# A nanobody against an ETS domain-containing protein

Target, an ETS domain-containing protein: NGPIQLWQFLLDLLMNPNYCHVIAWTGDGWEFKLINPDKVAELWGRQKCKPKMNYEKLSRGLRYYYDKKIIIKTAGKRYVYRFICDMKQLVMSDSPSEL

Starting nanobody, numbered sequentially rather than by an antibody scheme: EVQLVESGGRLVRTGGSLRLSCAASGRTFSDYNMGWFRQAPGKEREVVAAILSGNGPSWHADFVKGRFTISRDNAKNTVYLQMNSLKPEDTAVYYCAAFTFGFFTGEDERYWGQGTQVTVSS

A model of the two together, with the target as the first chain:
Amino acid sequence: NGPIQLWQFLLDLLMNPNYCHVIAWTGDGWEFKLINPDKVAELWGRQKCKPKMNYEKLSRGLRYYYDKKIIIKTAGKRYVYRFICDMKQLVMSDSPSEL
Amino acid sequence: EVQLVESGGRLVRTGGSLRLSCAASGRTFSDYNMGWFRQAPGKEREVVAAILSGNGPSWHADFVKGRFTISRDNAKNTVYLQMNSLKPEDTAVYYCAAFTFGFFTGEDERYWGQGTQVTVSS
Repeated sequence: NGPIQLWQFLLDLLMNPNYCHVIAWTGDGWEFKLINPDKVAELWGRQKCKPKMNYEKLSRGLRYYYDKKIIIKTAGKRYVYRFICDMKQLVMSDSPSEL
Repeated sequence: EVQLVESGGRLVRTGGSLRLSCAASGRTFSDYNMGWFRQAPGKEREVVAAILSGNGPSWHADFVKGRFTISRDNAKNTVYLQMNSLKPEDTAVYYCAAFTFGFFTGEDERYWGQGTQVTVSS
């Protein structure tokens, strides 16, 4: 119940069909693509009240997750990432914020 | 709010197949992640499978992997569980669930059906 984290925000967008032109699952497990990275960054900036947010800054946030084992980048594919945390517990929990 | 009605549970023999259906009404079905859970007498409810919204991935518990398949038909507001190679251990009440993550809003939603009994005989 702390501030929303970037990975949680991305997951919320992925689950909302209205954003399918902006961010989408690729169909390979938990892999996703930022179809419109600048728009994703804009939306994230609105959430955090940071109007200067851009993809360069957002991507640094994603790189932080590599050591945390939450998200990794798919090699050789631009704007393509994968959730690697235990999404099973997140999806199945009655209280997702406890993960 | 969403109302969920499961159907298709019945008695089947070991090795048999069964397809469960869950019809949803209320808010837009396509916005919800859907899942199948089960609860055997004296045991805790456990997740069987889930399928995420937004053309998202599906996931199956290890104890049913290769035997059960979750799917959804957004046009019919229905989620399915195809159950093959059934075992006596699969005997349980099966529940459909619809849920969202509320990370953005801070409000999670979870709705449950009434359940449908599956009994697998030797």

All structures and outcomes here were predicted computationally, and none was tested at the bench.

## CDR2 and the phenylalanines of CDR3

When F104Y and R110Y were modeled in the starting nanobody, the complex was destabilized. In CDR3, F104 had packed against target I4, F9, D12 and Q47, with a hydrogen bond from its backbone to D12, while R110 had no lasting contact. The mutant could not be placed reliably, so neither tyrosine could be singled out.

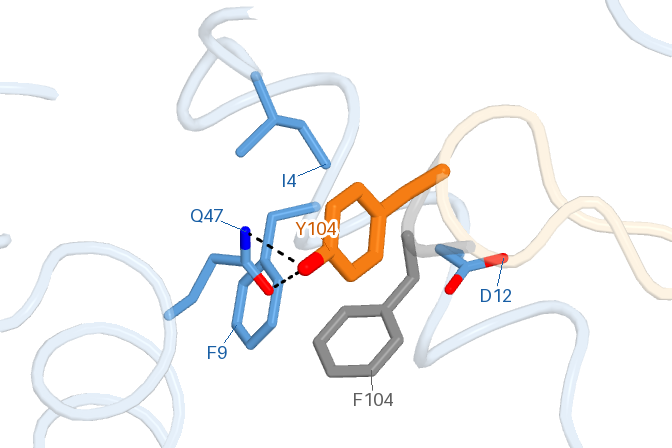
F104Y beside target I4, F9, D12 and Q47, with the old side chain gray, the new one orange and target residues blue. These views use one predicted model apiece and draw its polar contacts as dashes; the text counts only contacts that most of the models share.

P57V and F101I, placed in the same parent sequence, shifted predicted binding unfavorably. P57 in CDR2 had rested on target W25, G29 and W30, and F101 in CDR3 on target M15 and V91. No dependable pose emerged. Both replacements were nonpolar, which suggested that shape mattered at one or both sites.

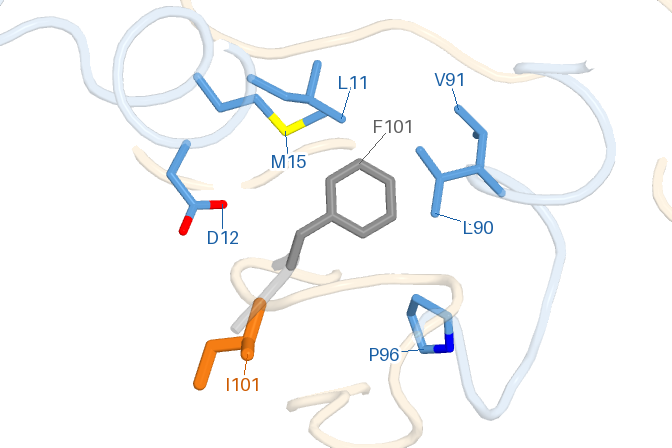
F101I, laid onto the parent's pose, near target L11, M15, L90 and V91.

Our calculations indicated that P57T with F103V disfavored complex formation. The binder's F103 had lain against target Q8 and D12, its backbone hydrogen-bonded to D12. Valine has less reach than phenylalanine, and threonine lacks proline's rigid ring, but the mutant's placement was too uncertain to test either explanation.

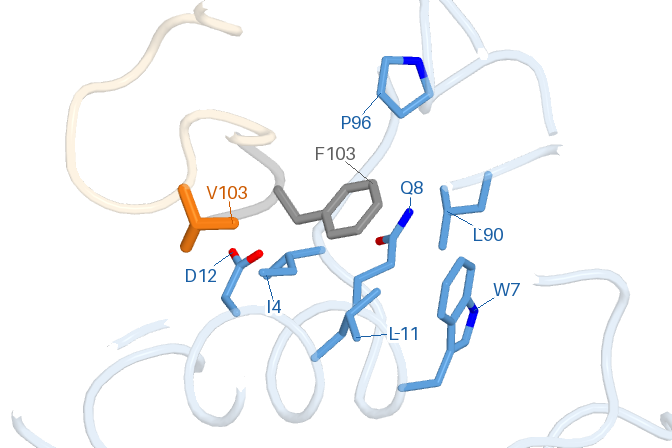
F103V, laid onto the parent's pose, near target I4, Q8, L11 and D12.

The model suggested that D31M and P57Y left affinity lower than before. D31 in CDR1 had only grazed target M15 and P17, so replacing the well-packed proline seemed the likelier cause. With no trustworthy pose, this remained an inference.

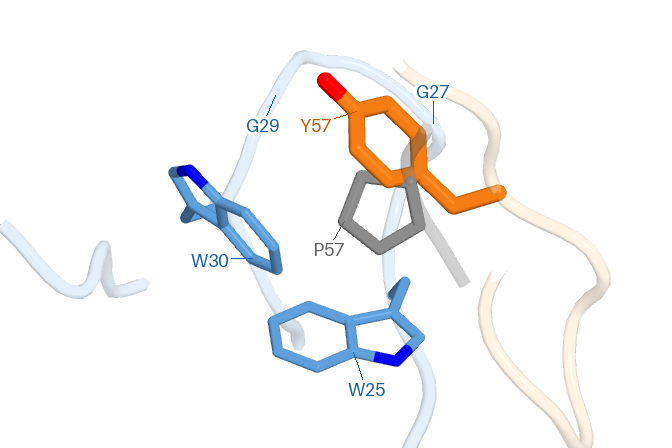
P57Y beside target W25, G27, G29 and W30.

When N55L and F104L were modeled, the stability of the complex was essentially unaffected, and the parent sequence was kept. Although the pose shifted, the binder's L104 retained all of phenylalanine's partners and the backbone hydrogen bond, while L55 merely brushed target W25 and G27. An aromatic ring appeared dispensable at position 104.

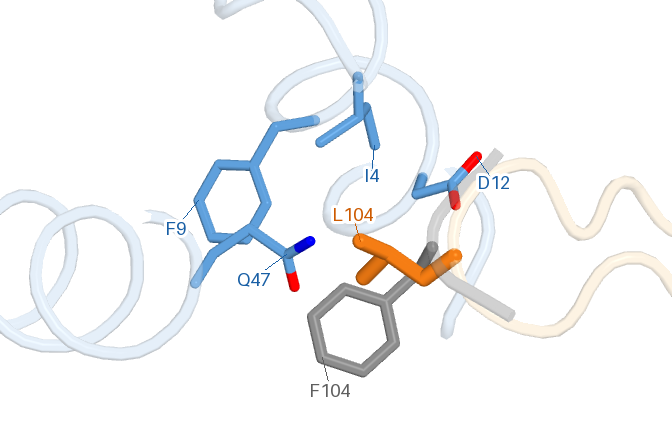
F104L beside target I4, F9, D12 and Q47.

L52A and W59Q, introduced together into CDR2, moved predicted binding in an unfavorable direction. L52 had covered target M15 and W25, and W59 had leaned on target K88 and M92. The mutant found no well-defined position, plausibly because both substitutions removed nonpolar surface that had shielded the target from water.

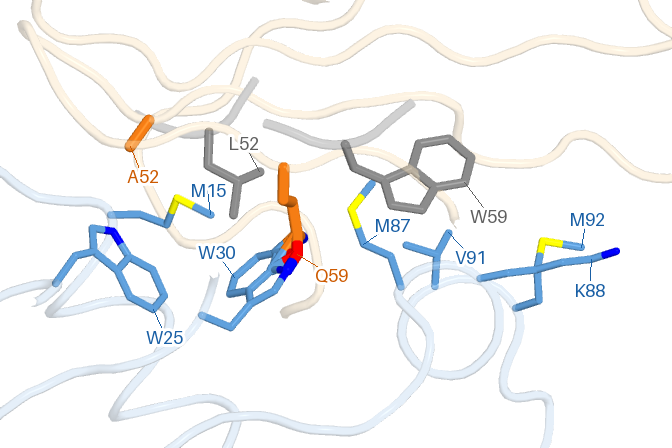
L52A and W59Q near target M15, W25, K88 and M92.

By our calculations, F104D with R110V disfavored complex formation. No reliable structure resulted, but an aspartate at binder position 104 would have put a negative charge beside target D12, where repulsion could be expected. R110 had no steady contact to lose, although its charge may have mattered.

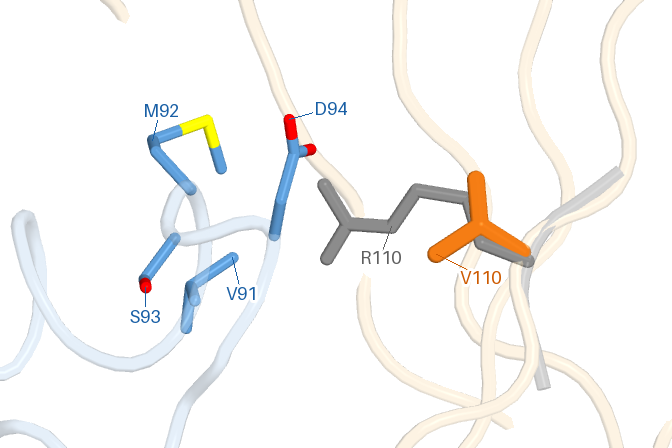
R110V, laid onto the parent's pose, near target V91, M92, S93 and D94.

F101L and R110I, according to the model, lowered affinity. Again the binder could not be positioned with confidence. Leucine, like isoleucine earlier, may have been a poor replacement for the ring against target M15 and V91, though neither was tried alone. The starting nanobody remained the parent sequence.

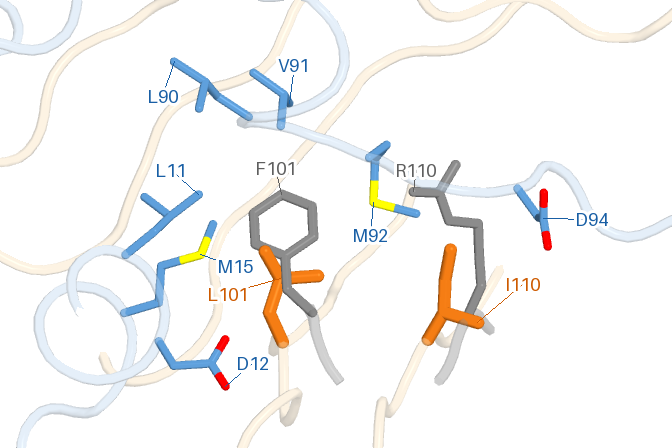
F101L and R110I near target M15, L90, V91 and D94.

## Along the target helix bearing D12 and M15

When G54N and F104I were modeled, the complex was greatly stabilized, and this mutant became the parent sequence. In CDR2, G54 had scarcely reached target W25, whereas N54 hydrogen-bonded to the backbone of target L14 and packed against M15 and P17. An amide side chain suits the exposed backbone at a helix end. The binder's I104 kept target F9 and D12, including the backbone hydrogen bond.

The pose also shifted. Binder R45 formed a salt bridge with target D94, binder V47 and A50 met target V91, and binder W59 left target M92. The new N54 contacts offered a plausible explanation, but neither substitution was isolated.

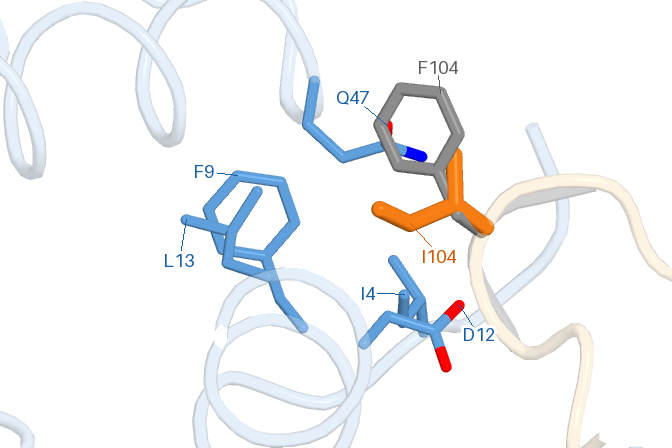
F104I beside target I4, F9, D12, L13 and Q47.

S53K and I104T, placed in this new parent sequence, shifted predicted binding favorably and were carried forward. The binder's K53 packed against target M15, replacing serine's hydrogen bond to that residue's backbone. T104 packed against target I4 and added a side-chain hydrogen bond to target D12 alongside its backbone one, a natural pairing of hydroxyl and carboxylate. These changes apparently outweighed losing the salt bridge from binder R45 and a hydrogen bond from binder R110 to the backbone of target S93.

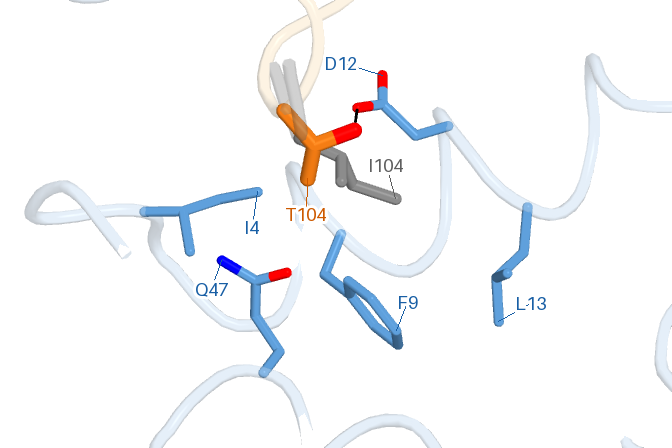
I104T beside target I4, F9, D12, L13 and Q47.

## The target's L90–D94 stretch and its surroundings

Our calculations indicated that P57D with R110E strongly disfavored complex formation. In the parent sequence, R110 had hydrogen-bonded to the backbone of target V91. Glutamate cannot donate such a bond and might be repelled by target D94, while aspartate at position 57 would face the target's tryptophans. Both explanations stayed tentative, since no convincing pose was found.

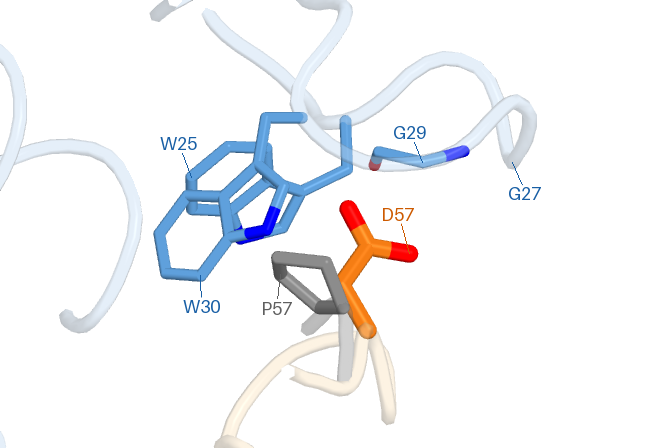
P57D, laid onto the parent's pose, beside target W25, G29 and W30.

The model suggested that T104I and D108R left affinity higher than before, and the mutant became the parent sequence. The binder's D108 had only skimmed target D94, a like charge. R108 packed against D94 and hydrogen-bonded to the backbone of target L90, V91 and S93, while binder R110 gained a salt bridge to D94. Arginine suits this site because a helix ends here, leaving carbonyl oxygens available beside an acidic residue.

The restored I104 made only glancing contacts, and binder F103 traded its backbone hydrogen bond to target D12 for packing against L11. The contacts therefore pointed toward R108, although it was not tested alone.

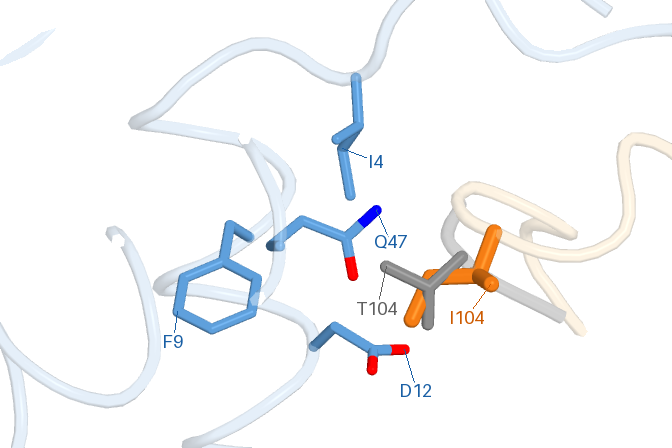
T104I beside target I4, F9, D12 and Q47.

When N33V and G106V were modeled, the complex was severely destabilized. Position 33 in CDR1 touched the target only lightly before and after, and V106 in CDR3 lost glycine's faint contacts with target N1 and P96. Elsewhere, binder V47 and A50 left target V91 and binder N54 left target M15, while binder A50 and W59 gained target M92. These exchanges did not clearly explain so large a loss.

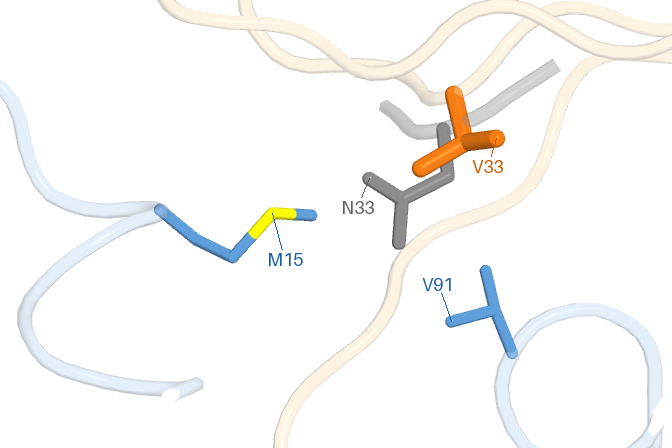
N33V beside target M15 and V91.

S58L and F101G, placed in the parent sequence, shifted predicted binding sharply for the worse. S58 had bonded to target W30 through its own backbone, which leucine could in principle also do. Glycine, however, removed the whole ring that had packed against target M15 and L90. That seemed the likelier cause, though the mutant's position was unresolved.

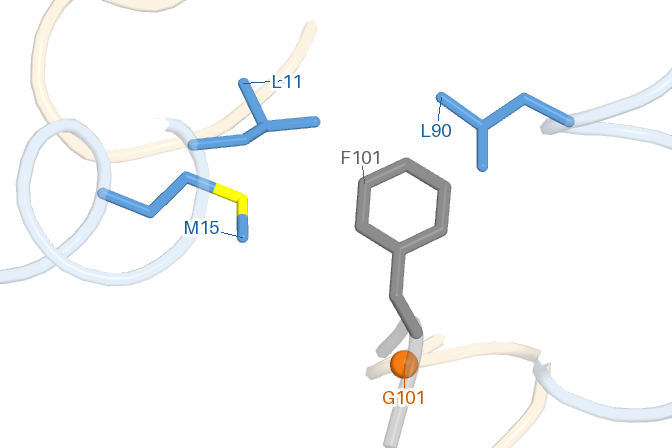
F101G, laid onto the parent's pose, near target L11, M15 and L90.

In our calculations, R108D with R110V strongly disfavored complex formation. Neither new residue held a steady contact, so the arginines' hydrogen bonds to the target backbone and the salt bridge to target D94 disappeared. New packing by binder V47, F99 and F101 did not compensate, supporting the importance of the arginines as a pair.

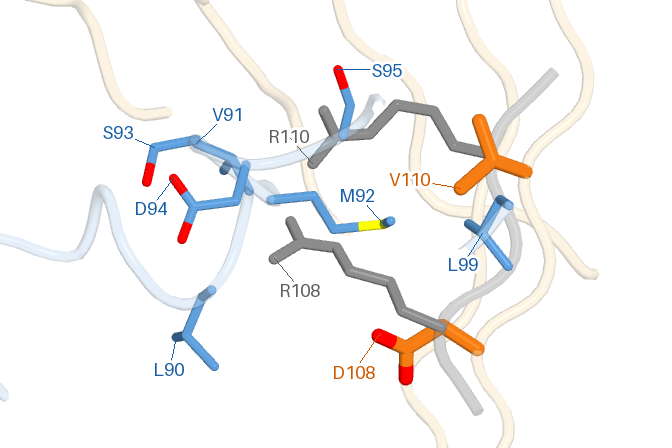
R108D and R110V near target L90, V91, S93 and D94.

## CDR2 at target W25, and position 106 in CDR3

The model suggested that G56L and G106I left affinity far lower than before. Both glycines had made only slight contact, whereas L56 packed against target W25 and W30, and I106 against target M15 and N16. However, the pose shifted: binder N54 lost its hydrogen bond to target L14, and binder A50 and L52 came away from target V91 and M15, respectively. The added bulk may have displaced more valuable interactions.

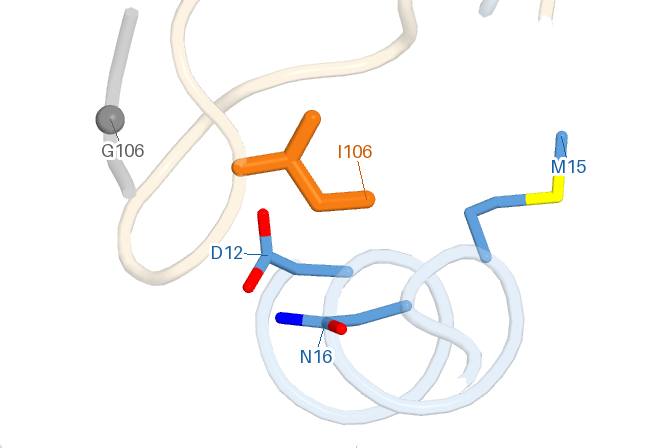
G106I near target D12, M15 and N16, with the parent laid onto the mutant's pose.

When G56Q and G106V were modeled, the complex was greatly destabilized. Q56 hardly reached target W25 and G27, while V106 pressed against target M15 and N16. Binder N54 lost its hold on target L14, M15 and P17. Every mutant that enlarged G106 had fared much worse and lost some N54 contact, suggesting a need for glycine, although each carried a second substitution.

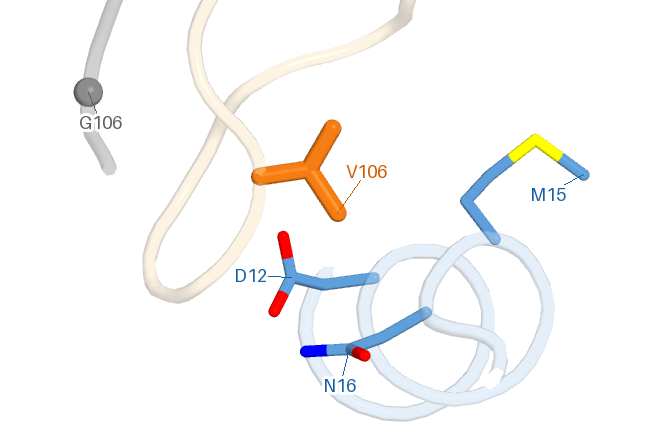
G106V near target D12, M15 and N16, with the parent laid onto the mutant's pose.

P57W and R110K, introduced into the parent sequence, shifted predicted binding very unfavorably. W57 kept proline's partners and added target G27, but binder N54 and S58 lost their hydrogen bonds to target L14 and W30. K110 lay against target D94 without arginine's salt bridge or its bonds to the target backbone. Neither extra surface nor a conserved charge appeared sufficient to replace those directional interactions.

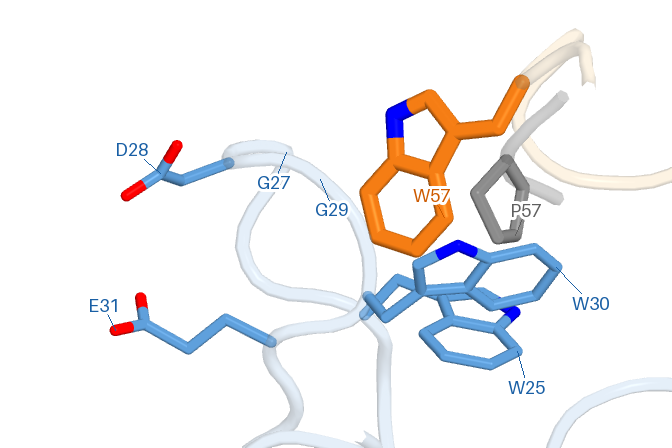
P57W beside target W25, G27, G29 and W30.

## The whole interface

The best design carried S53K, G54N, F104I and D108R. It was predicted to bind far better than the starting nanobody, and its interface was modeled with confidence.

Its sequence: EVQLVESGGRLVRTGGSLRLSCAASGRTFSDYNMGWFRQAPGKEREVVAAILKNNGPSWHADFVKGRFTISRDNAKNTVYLQMNSLKPEDTAVYYCAAFTFGFITGERERYWGQGTQVTVSS

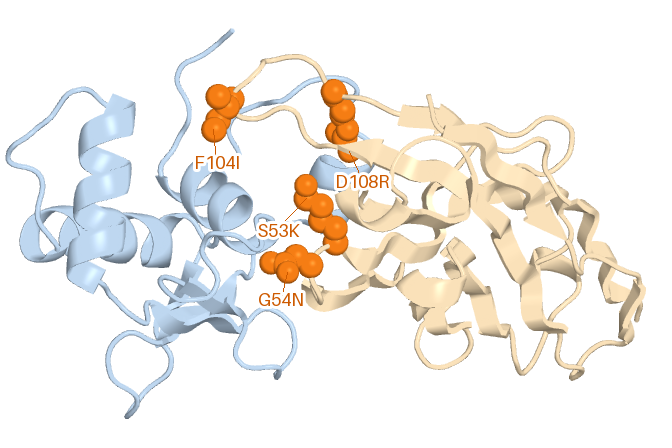
The final complex, with the target pale blue, the binder pale orange and side chains that differ from the start as orange spheres.

The predictions favored a nonpolar center with polar anchors at the ends of two target helices. In the center, binder F101 lay on target M15 and L90, and binder F103 on target I4, Q8, L11 and L90. Binder F37, V47, A50 and F99 covered target V91 and M92. In CDR2, L52 and the compact P57 packed around target M15, W25 and W30, with K53 also on target M15 and W59 on target M87 and K88.

The favored anchors were asparagine at binder position 54, bonding to the backbone of target L14, and arginines at 108 and 110, engaging the target backbone around V91 and the acidic D94. Binder position 104 was more permissive, accommodating phenylalanine, leucine, isoleucine or threonine.

Because substitutions came in pairs, these preferences remained inferences. Within that limit, the predictions argued against replacing binder P57 or F101, shrinking the other central side chains, enlarging G56 or G106, placing acids near target D12 or D94, and adding packing at the expense of the anchoring hydrogen bonds.